# Editing a nanobody against the VWFC domain of CCN1

The target was the VWFC domain of human CCN family member 1 (CCN1), a secreted protein associated with the extracellular matrix.

Target sequence: RPCEYNSRIYQNGESFQPNCKHQCTCIDGAVGCIPLCPQELSLPNLGCPNPRLVKVTGQCCEEWVCD

Starting nanobody, 126 residues: EVQLVESGGGVVQPGGSLRLSCAASGFLFRFYAMYWYRQAAGIERELIASIFTSTNINYVKSVKGRFTISRDNSENTMYLQMNSLRAEDTGLYYCAKGPAIIYYGGRTYEDNIAYWGQGTLVTVSS

The predicted pose of the binder on its target:
């Protein structure tokens, strides 16, 4: 089945990038999106107190910062 | 509740093969990218392969050409076929799910939580 996303029609199996951080695919009437910044998905290892994501100038993807 | 259960680890000689499985439950599996990570002793856990769809598959250089990631969405299972194994491939292998966003019928479901399995041990020794 085709998908409607942001007033556009996508065919089943069609891929698109709505923004710099996501890759989306039409899957049988539903749009599934995954992040293109995988480092934002991985929590820092031990020794990172109060972990948080921050914007970095010149990059779409954010970076983990510790205290 | 999300569960990721790895299996298929074991002891194998260099040049050998193993096939790992990751049984997933508690989320809409087909809408998520799935990942294999490994962790050798004294080293940070490293991403080695990822899969979203059959046309969105990625490998790190050290395993490309030797490992094949795949998934069966009807069985909610991801696989890692490991061929031409080397001693440096020894480690604890984890499957993981990342965040996803699902749009359907004008509704949005966001899952911002990464989740990791318990791991399965792979030992490559002569």
């Amino acid at each position: 089945r085709p998908c409607e996303y942001n007033s556009r029609i996508y065919q089943n199996g069609e891929s698109f990038q709505p923004n710099c951080k996501h890759q989306c695919t039409c899957i049988d009437g539903a749009v599934g999106c995954i992040p293109l910044c995988p480092q934002e998905l991985s929590l820092p290892n031990l020794g990172c107190p109060n972990p948080r994501l921050v914007k970095v100038t010149g990059q779409c993807c954010e970076e983990w910062v510790c205290d | 509740e999300v569960q990721l259960v790895e299996s298929g680890g074991g002891v194998v000689q260099p040049g050998g093969s193993l096939r790992l499985s990751c049984a997933a439950s508690g989320f809409l599996f087909r809408f998520y990218a799935m990942y294999w990570y490994r962790q050798a002793a004294g080293i940070e856990r490293e991403l080695i392969a990822s899969i979203f769809t059959s046309t969105n598959i990625n490998y790190v250089k050290s395993v490309k050409g030797r490992f094949t990631i795949s998934r069966d969405n009807s069985e909610n299972t991801m696989y890692l076929q490991m061929n031409s194994l080397r001693a440096e491939d020894t480690g604890l292998y984890y499957c993981a799910k990342g965040p996803a966003i699902i749009y359907y019928g004008g509704r949005t479901y966001e899952d911002n939580i990464a989740y990791w399995g318990q791991g399965t041990l792979v030992t490559v020794s002569s």

The site centred on the target's strands from His22 to Pro35, which offered hydrophobic side chains and exposed backbone, and continued through Pro38 and Leu41 into a loop reaching Leu46. Residues are numbered sequentially along each chain, not by an antibody scheme. All structures and outcomes here were computed, and none was measured.

In the starting model, the binder's CDR3 residues Ile101 and Tyr103 formed backbone hydrogen bonds with target Cys33 and Val31. Binder Phe31 lay against target Ile27 and Ala30, and binder Phe52 against target Thr25 and Ile34. A script chose the edits, making each variant from the best design so far, called the working design.

## I101W and Y103I

With the starting design as the baseline, I101W and Y103I left predicted affinity about level. In CDR3, Trp101 kept isoleucine's contact with target His22 and spread onto Cys33, Ile34 and Pro35. The smaller Ile103 still met target Tyr5 and Val31 but lost Cys33. Both backbone hydrogen bonds survived, and the packing changes may have offset each other. Neither edit was kept.

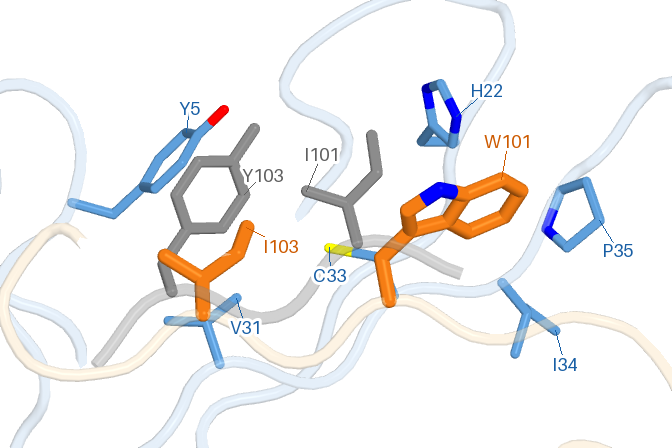
I101W and Y103I, with old side chains gray, new ones orange, and target Tyr5, His22, Val31, Cys33, Ile34 and Pro35 blue. These views use one predicted model apiece and draw its polar contacts as dashes; the discussion ignores those that don't recur across predictions.

## N56D

Relative to the working design, N56D made the modelled interaction neither stronger nor weaker. In CDR2, Asn56 had only grazed target Gln23 and Ile34, and the similarly sized aspartate grazed just Gln23. Its negative charge apparently found nothing to pair with, and the edit was dropped.

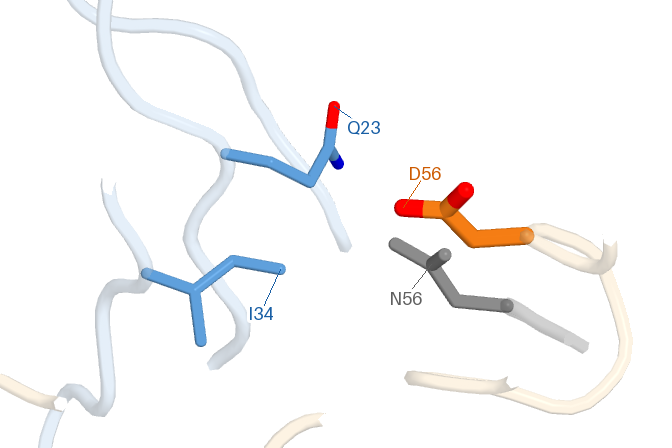
N56D beside target Gln23 and Ile34.

## Y32F and N56F

With Y32F and N56F in place, the binder was predicted to outbind the working design. Position 32 in CDR1 lost its faint contact with target Ile34. Binder Phe56 settled against target Gln23, which asparagine had only brushed, and binder Phe52 picked up target Cys24. A ring at 56 plausibly buried more surface, although the edits were not separated. Both were carried forward.

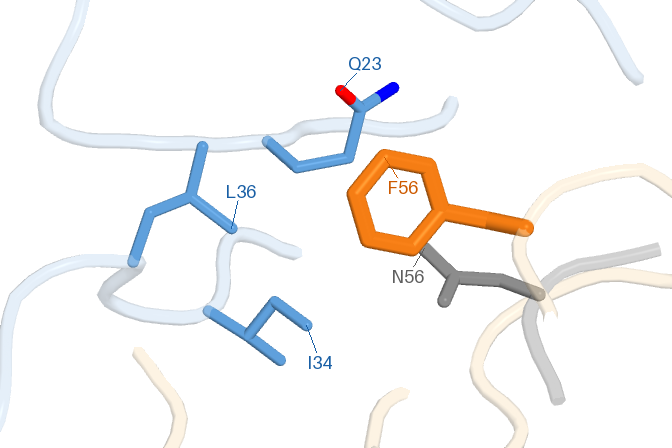
N56F with target Gln23, Ile34 and Leu36.

## A100G

Against the working design, A100G raised predicted affinity slightly. This CDR3 alanine had skimmed target Cys33 and Ile34, whereas glycine skimmed only Cys33. The contacts did not explain the gain, though glycine may have eased the backbone next to the hydrogen bond made by binder Ile101. The edit was kept.

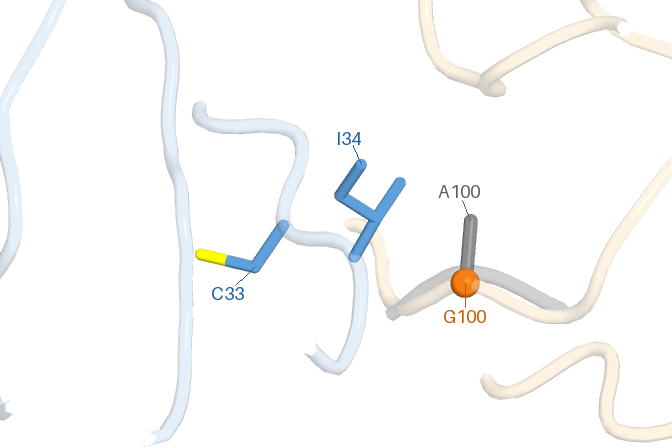
A100G near target Cys33 and Ile34.

## A33G, N112D and A114I

Compared with the working design, A33G, N112D and A114I made the computed interaction slightly stronger. Removing the methyl group at CDR1 position 33 loosened its contact with target Ile34. CDR3 positions 112 and 114 had no lasting target contact before or after, while binder Pro99 gained one with target Leu41. No single edit could be credited, and all three joined the working design.

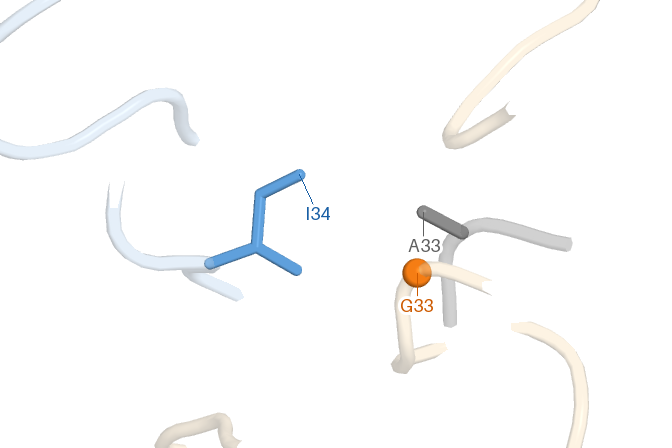
A33G next to target Ile34.

## L28N, G33L, T53S and I114T

Carrying L28N, G33L, T53S and I114T, the binder probably underperformed the working design in the predictions. Binder positions 28 and 114 stayed clear of the target. Leu33 pressed against target Ile34, while Ser53 in CDR2 gave up threonine's contact with target Thr25. Binder Phe52 also lost target Cys24 and Thr25, so packing across the strands may have been disturbed. The four edits were discarded.

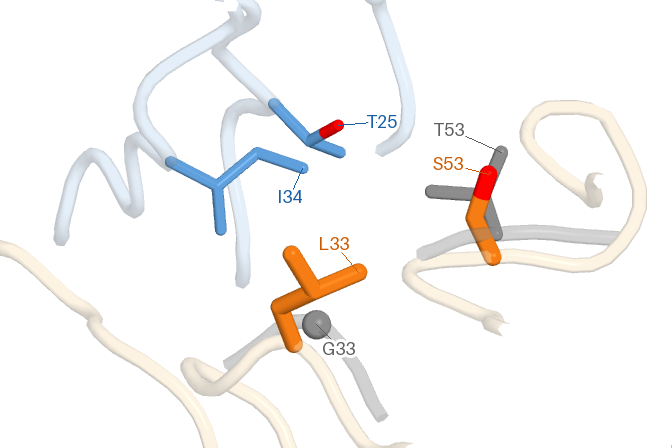
G33L and T53S with target Thr25 and Ile34.

## F31L and F52L

With the working design as the baseline, F31L and F52L lowered predicted affinity sharply. Phe31 in CDR1 had covered target Ile27, Ala30, Val31 and Gly32, and Phe52 in CDR2 had covered target Gln23, Cys24, Thr25 and Ile34. With two leucines, the binder could no longer be placed reliably. Leucine is hydrophobic but lacks a broad, flat face, which suggests that at least one ring was needed. Both phenylalanines stayed.

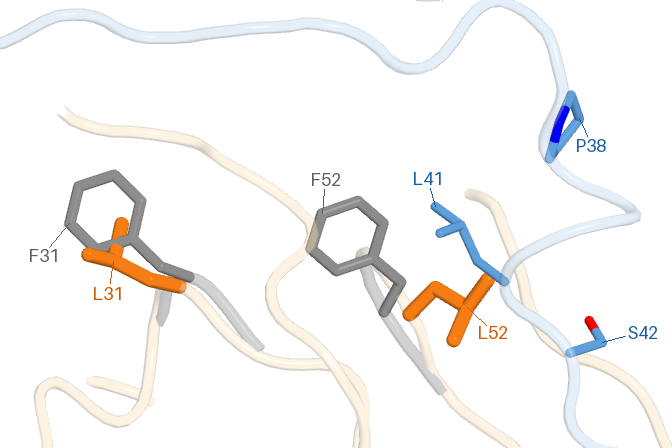
F31L and F52L, with the previous binder overlaid on the new pose and target Pro38, Leu41 and Ser42 drawn.

## Y104V

Relative to the working design, Y104V left the modelled binding strength about the same. Tyr104 in CDR3 had rested on target Gly29 and Ala30, and valine reached only Ala30. The ring's extra reach seemed to matter little. The edit was not adopted in this round.

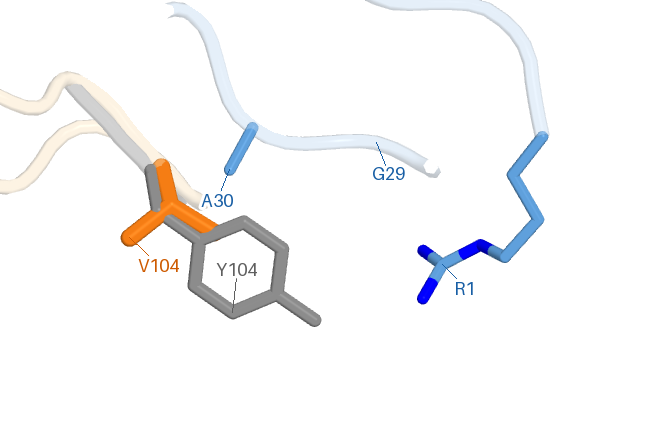
Y104V with target Arg1, Gly29 and Ala30.

## T55S, N58H, Y104V and I113E

With T55S, N58H, Y104V and I113E in place, the binder was expected to bind more tightly than the working design. Val104 again touched only target Ala30. Positions 55 and 58 in CDR2 and 113 in CDR3 made no consistent target contact in either form.

The new contacts appeared elsewhere. Binder Tyr35 met target Leu41, binder Tyr37 hydrogen-bonded to that leucine's backbone, and binder Glu44 leaned on target Asn45. Since Y104V alone had been neutral, the other edits probably contributed, perhaps indirectly. All four were carried forward.

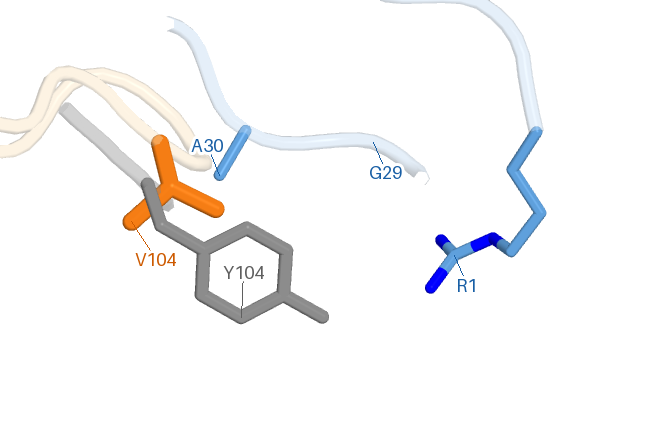
The Y104V edit of this variant near target Arg1, Gly29 and Ala30.

## F32G

Against the working design, F32G kept predicted affinity at baseline. Phenylalanine and glycine both merely brushed target Ile34, so the ring at 32 looked dispensable. Other contacts shifted, with binder Phe56 trading target Ile34 and Leu36 for Ser15. The working design retained Phe32.

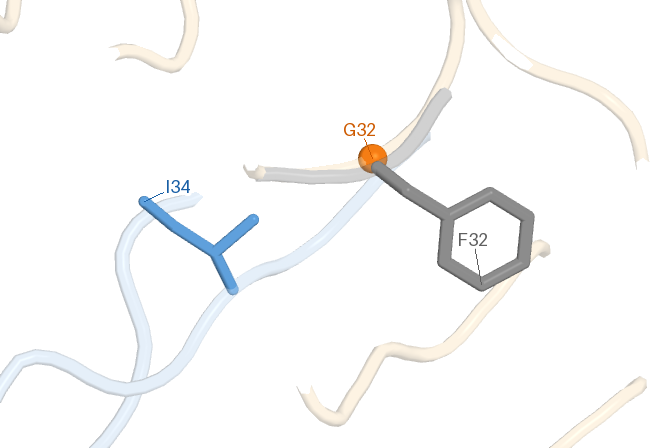
F32G beside target Ile34.

## F32Y and F56N

Compared with the working design, F32Y and F56N, which restored two starting residues, made the computed interaction far weaker. Position 32 remained at the fringe of target Ile34. Asn56 hydrogen-bonded to target Gln23, but the ring's packing across Gln23, Ile34 and Leu36 was gone, and binder Phe52 lost target Gln23 and Cys24.

A surface hydrogen bond competes with water and often repays less than buried nonpolar area. That, and the tolerance for glycine at 32, pointed to position 56, although a penalty from tyrosine at 32 could not be excluded. Neither edit was kept.

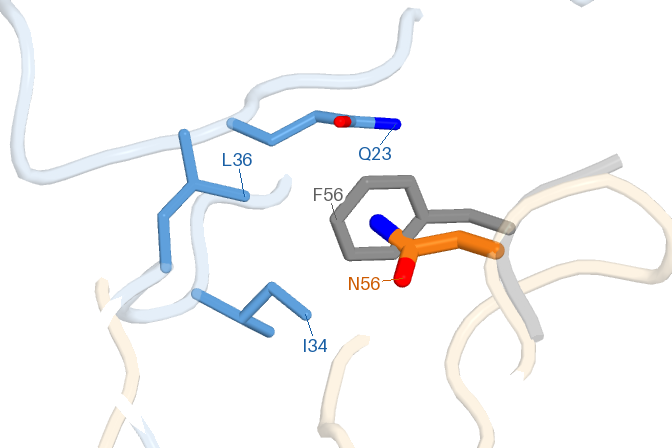
F56N with target Gln23, Ile34 and Leu36.

## I102K

With I102K in place, the binder was predicted to fall far short of the working design. Both side chains at this CDR3 position only grazed target Ala30 and Val31, so direct contacts explained little. Farther away, binder Tyr37 lost its hydrogen bond to target Leu41, and binder Glu44 and Phe56 lost target Asn45 and Ile34, respectively. Isoleucine favors extended backbone, and it may have braced the segment between its two hydrogen-bonding neighbors better than flexible, charged lysine. Ile102 stayed.

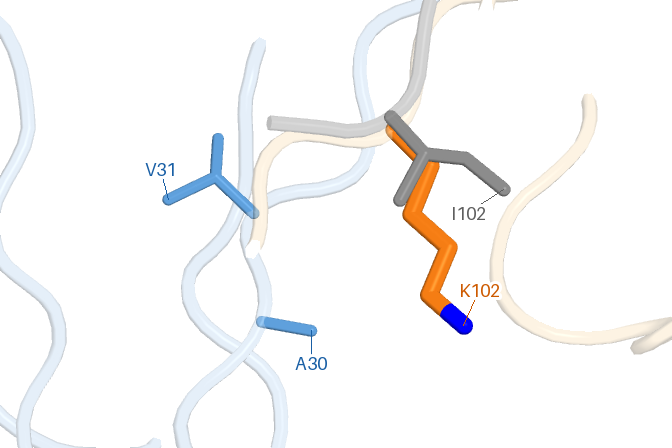
I102K near target Ala30 and Val31.

## I101T

Taking the working design as the baseline, I101T lowered predicted affinity slightly. Threonine preserved the backbone hydrogen bond to target Cys33 but lost the packing against His22 that both isoleucine and tryptophan had supplied. The smaller, more polar side chain probably covered too little surface, and the edit was dropped.

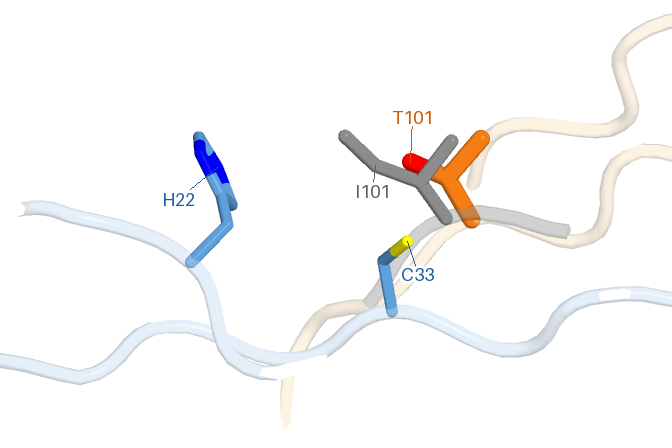
I101T with target His22 and Cys33.

## G33L

Relative to the working design, G33L on its own made the modelled interaction weaker. Leucine lay against target Ile34, which glycine had hardly reached, but binder Tyr35 and Tyr37 lost their contacts with target Leu41, and binder Glu44 lost target Asn45. The added bulk may have shifted the binder away from that end of the site. Crowding would also fit the probable decline of the earlier variant containing Leu33. Gly33 was retained.

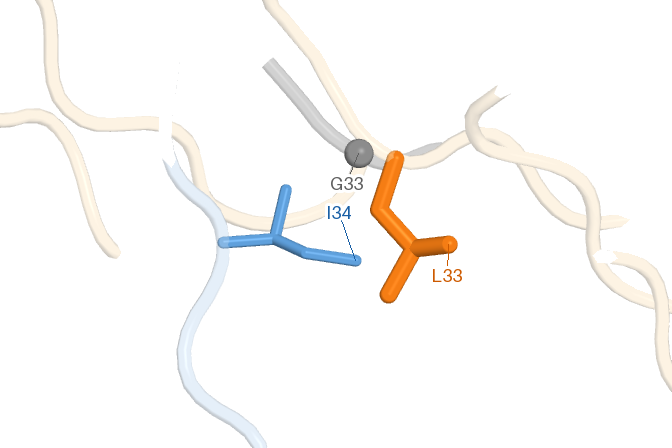
G33L next to target Ile34.

## The final design

The best design overall was the one completed by T55S, N58H, Y104V and I113E, which also carried Y32F, N56F, A100G, A33G, N112D and A114I. It was predicted to bind far better than the starting nanobody, with moderate confidence in the modelled interface.

Final sequence: EVQLVESGGGVVQPGGSLRLSCAASGFLFRFFGMYWYRQAAGIERELIASIFTSSFIHYVKSVKGRFTISRDNSENTMYLQMNSLRAEDTGLYYCAKGPGIIYVGGRTYEDDEIYWGQGTLVTVSS

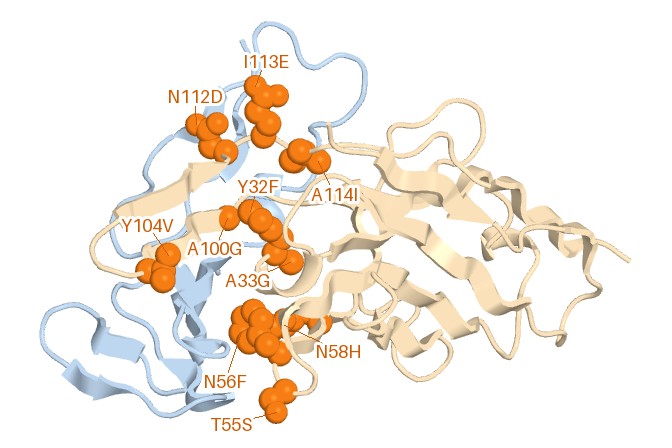
The whole final complex, with the target pale blue, the binder pale orange and side chains that differ from the start as orange spheres.

## What this target wants from a binder

The predictions favored a CDR3 that paired with the target's strand, through backbone hydrogen bonds from binder positions 101 and 103 to target Cys33 and Val31. They preferred a hydrophobic side chain at 101 large enough to reach target His22, isoleucine over lysine at 102 and, slightly, glycine at 100. Binder position 104 accepted tyrosine or valine, and 32 accepted phenylalanine or glycine.

Around that pairing, the favored designs laid aromatic rings over the target: binder Phe31 on target Ile27, Ala30 and Val31, and binder Phe52 and Phe56 around target Gln23 and Ile34. The evidence for these rings came from paired edits. At the other end, binder Tyr35, Tyr37 and Glu44 held target Leu41 and the loop beyond it.

The predictions argued against replacing both binder Phe31 and Phe52 with leucine, restoring Tyr32 and Asn56 together, or placing lysine at 102. They also favored keeping binder position 33 small, since leucine there gained a local contact while the interface as a whole fared worse.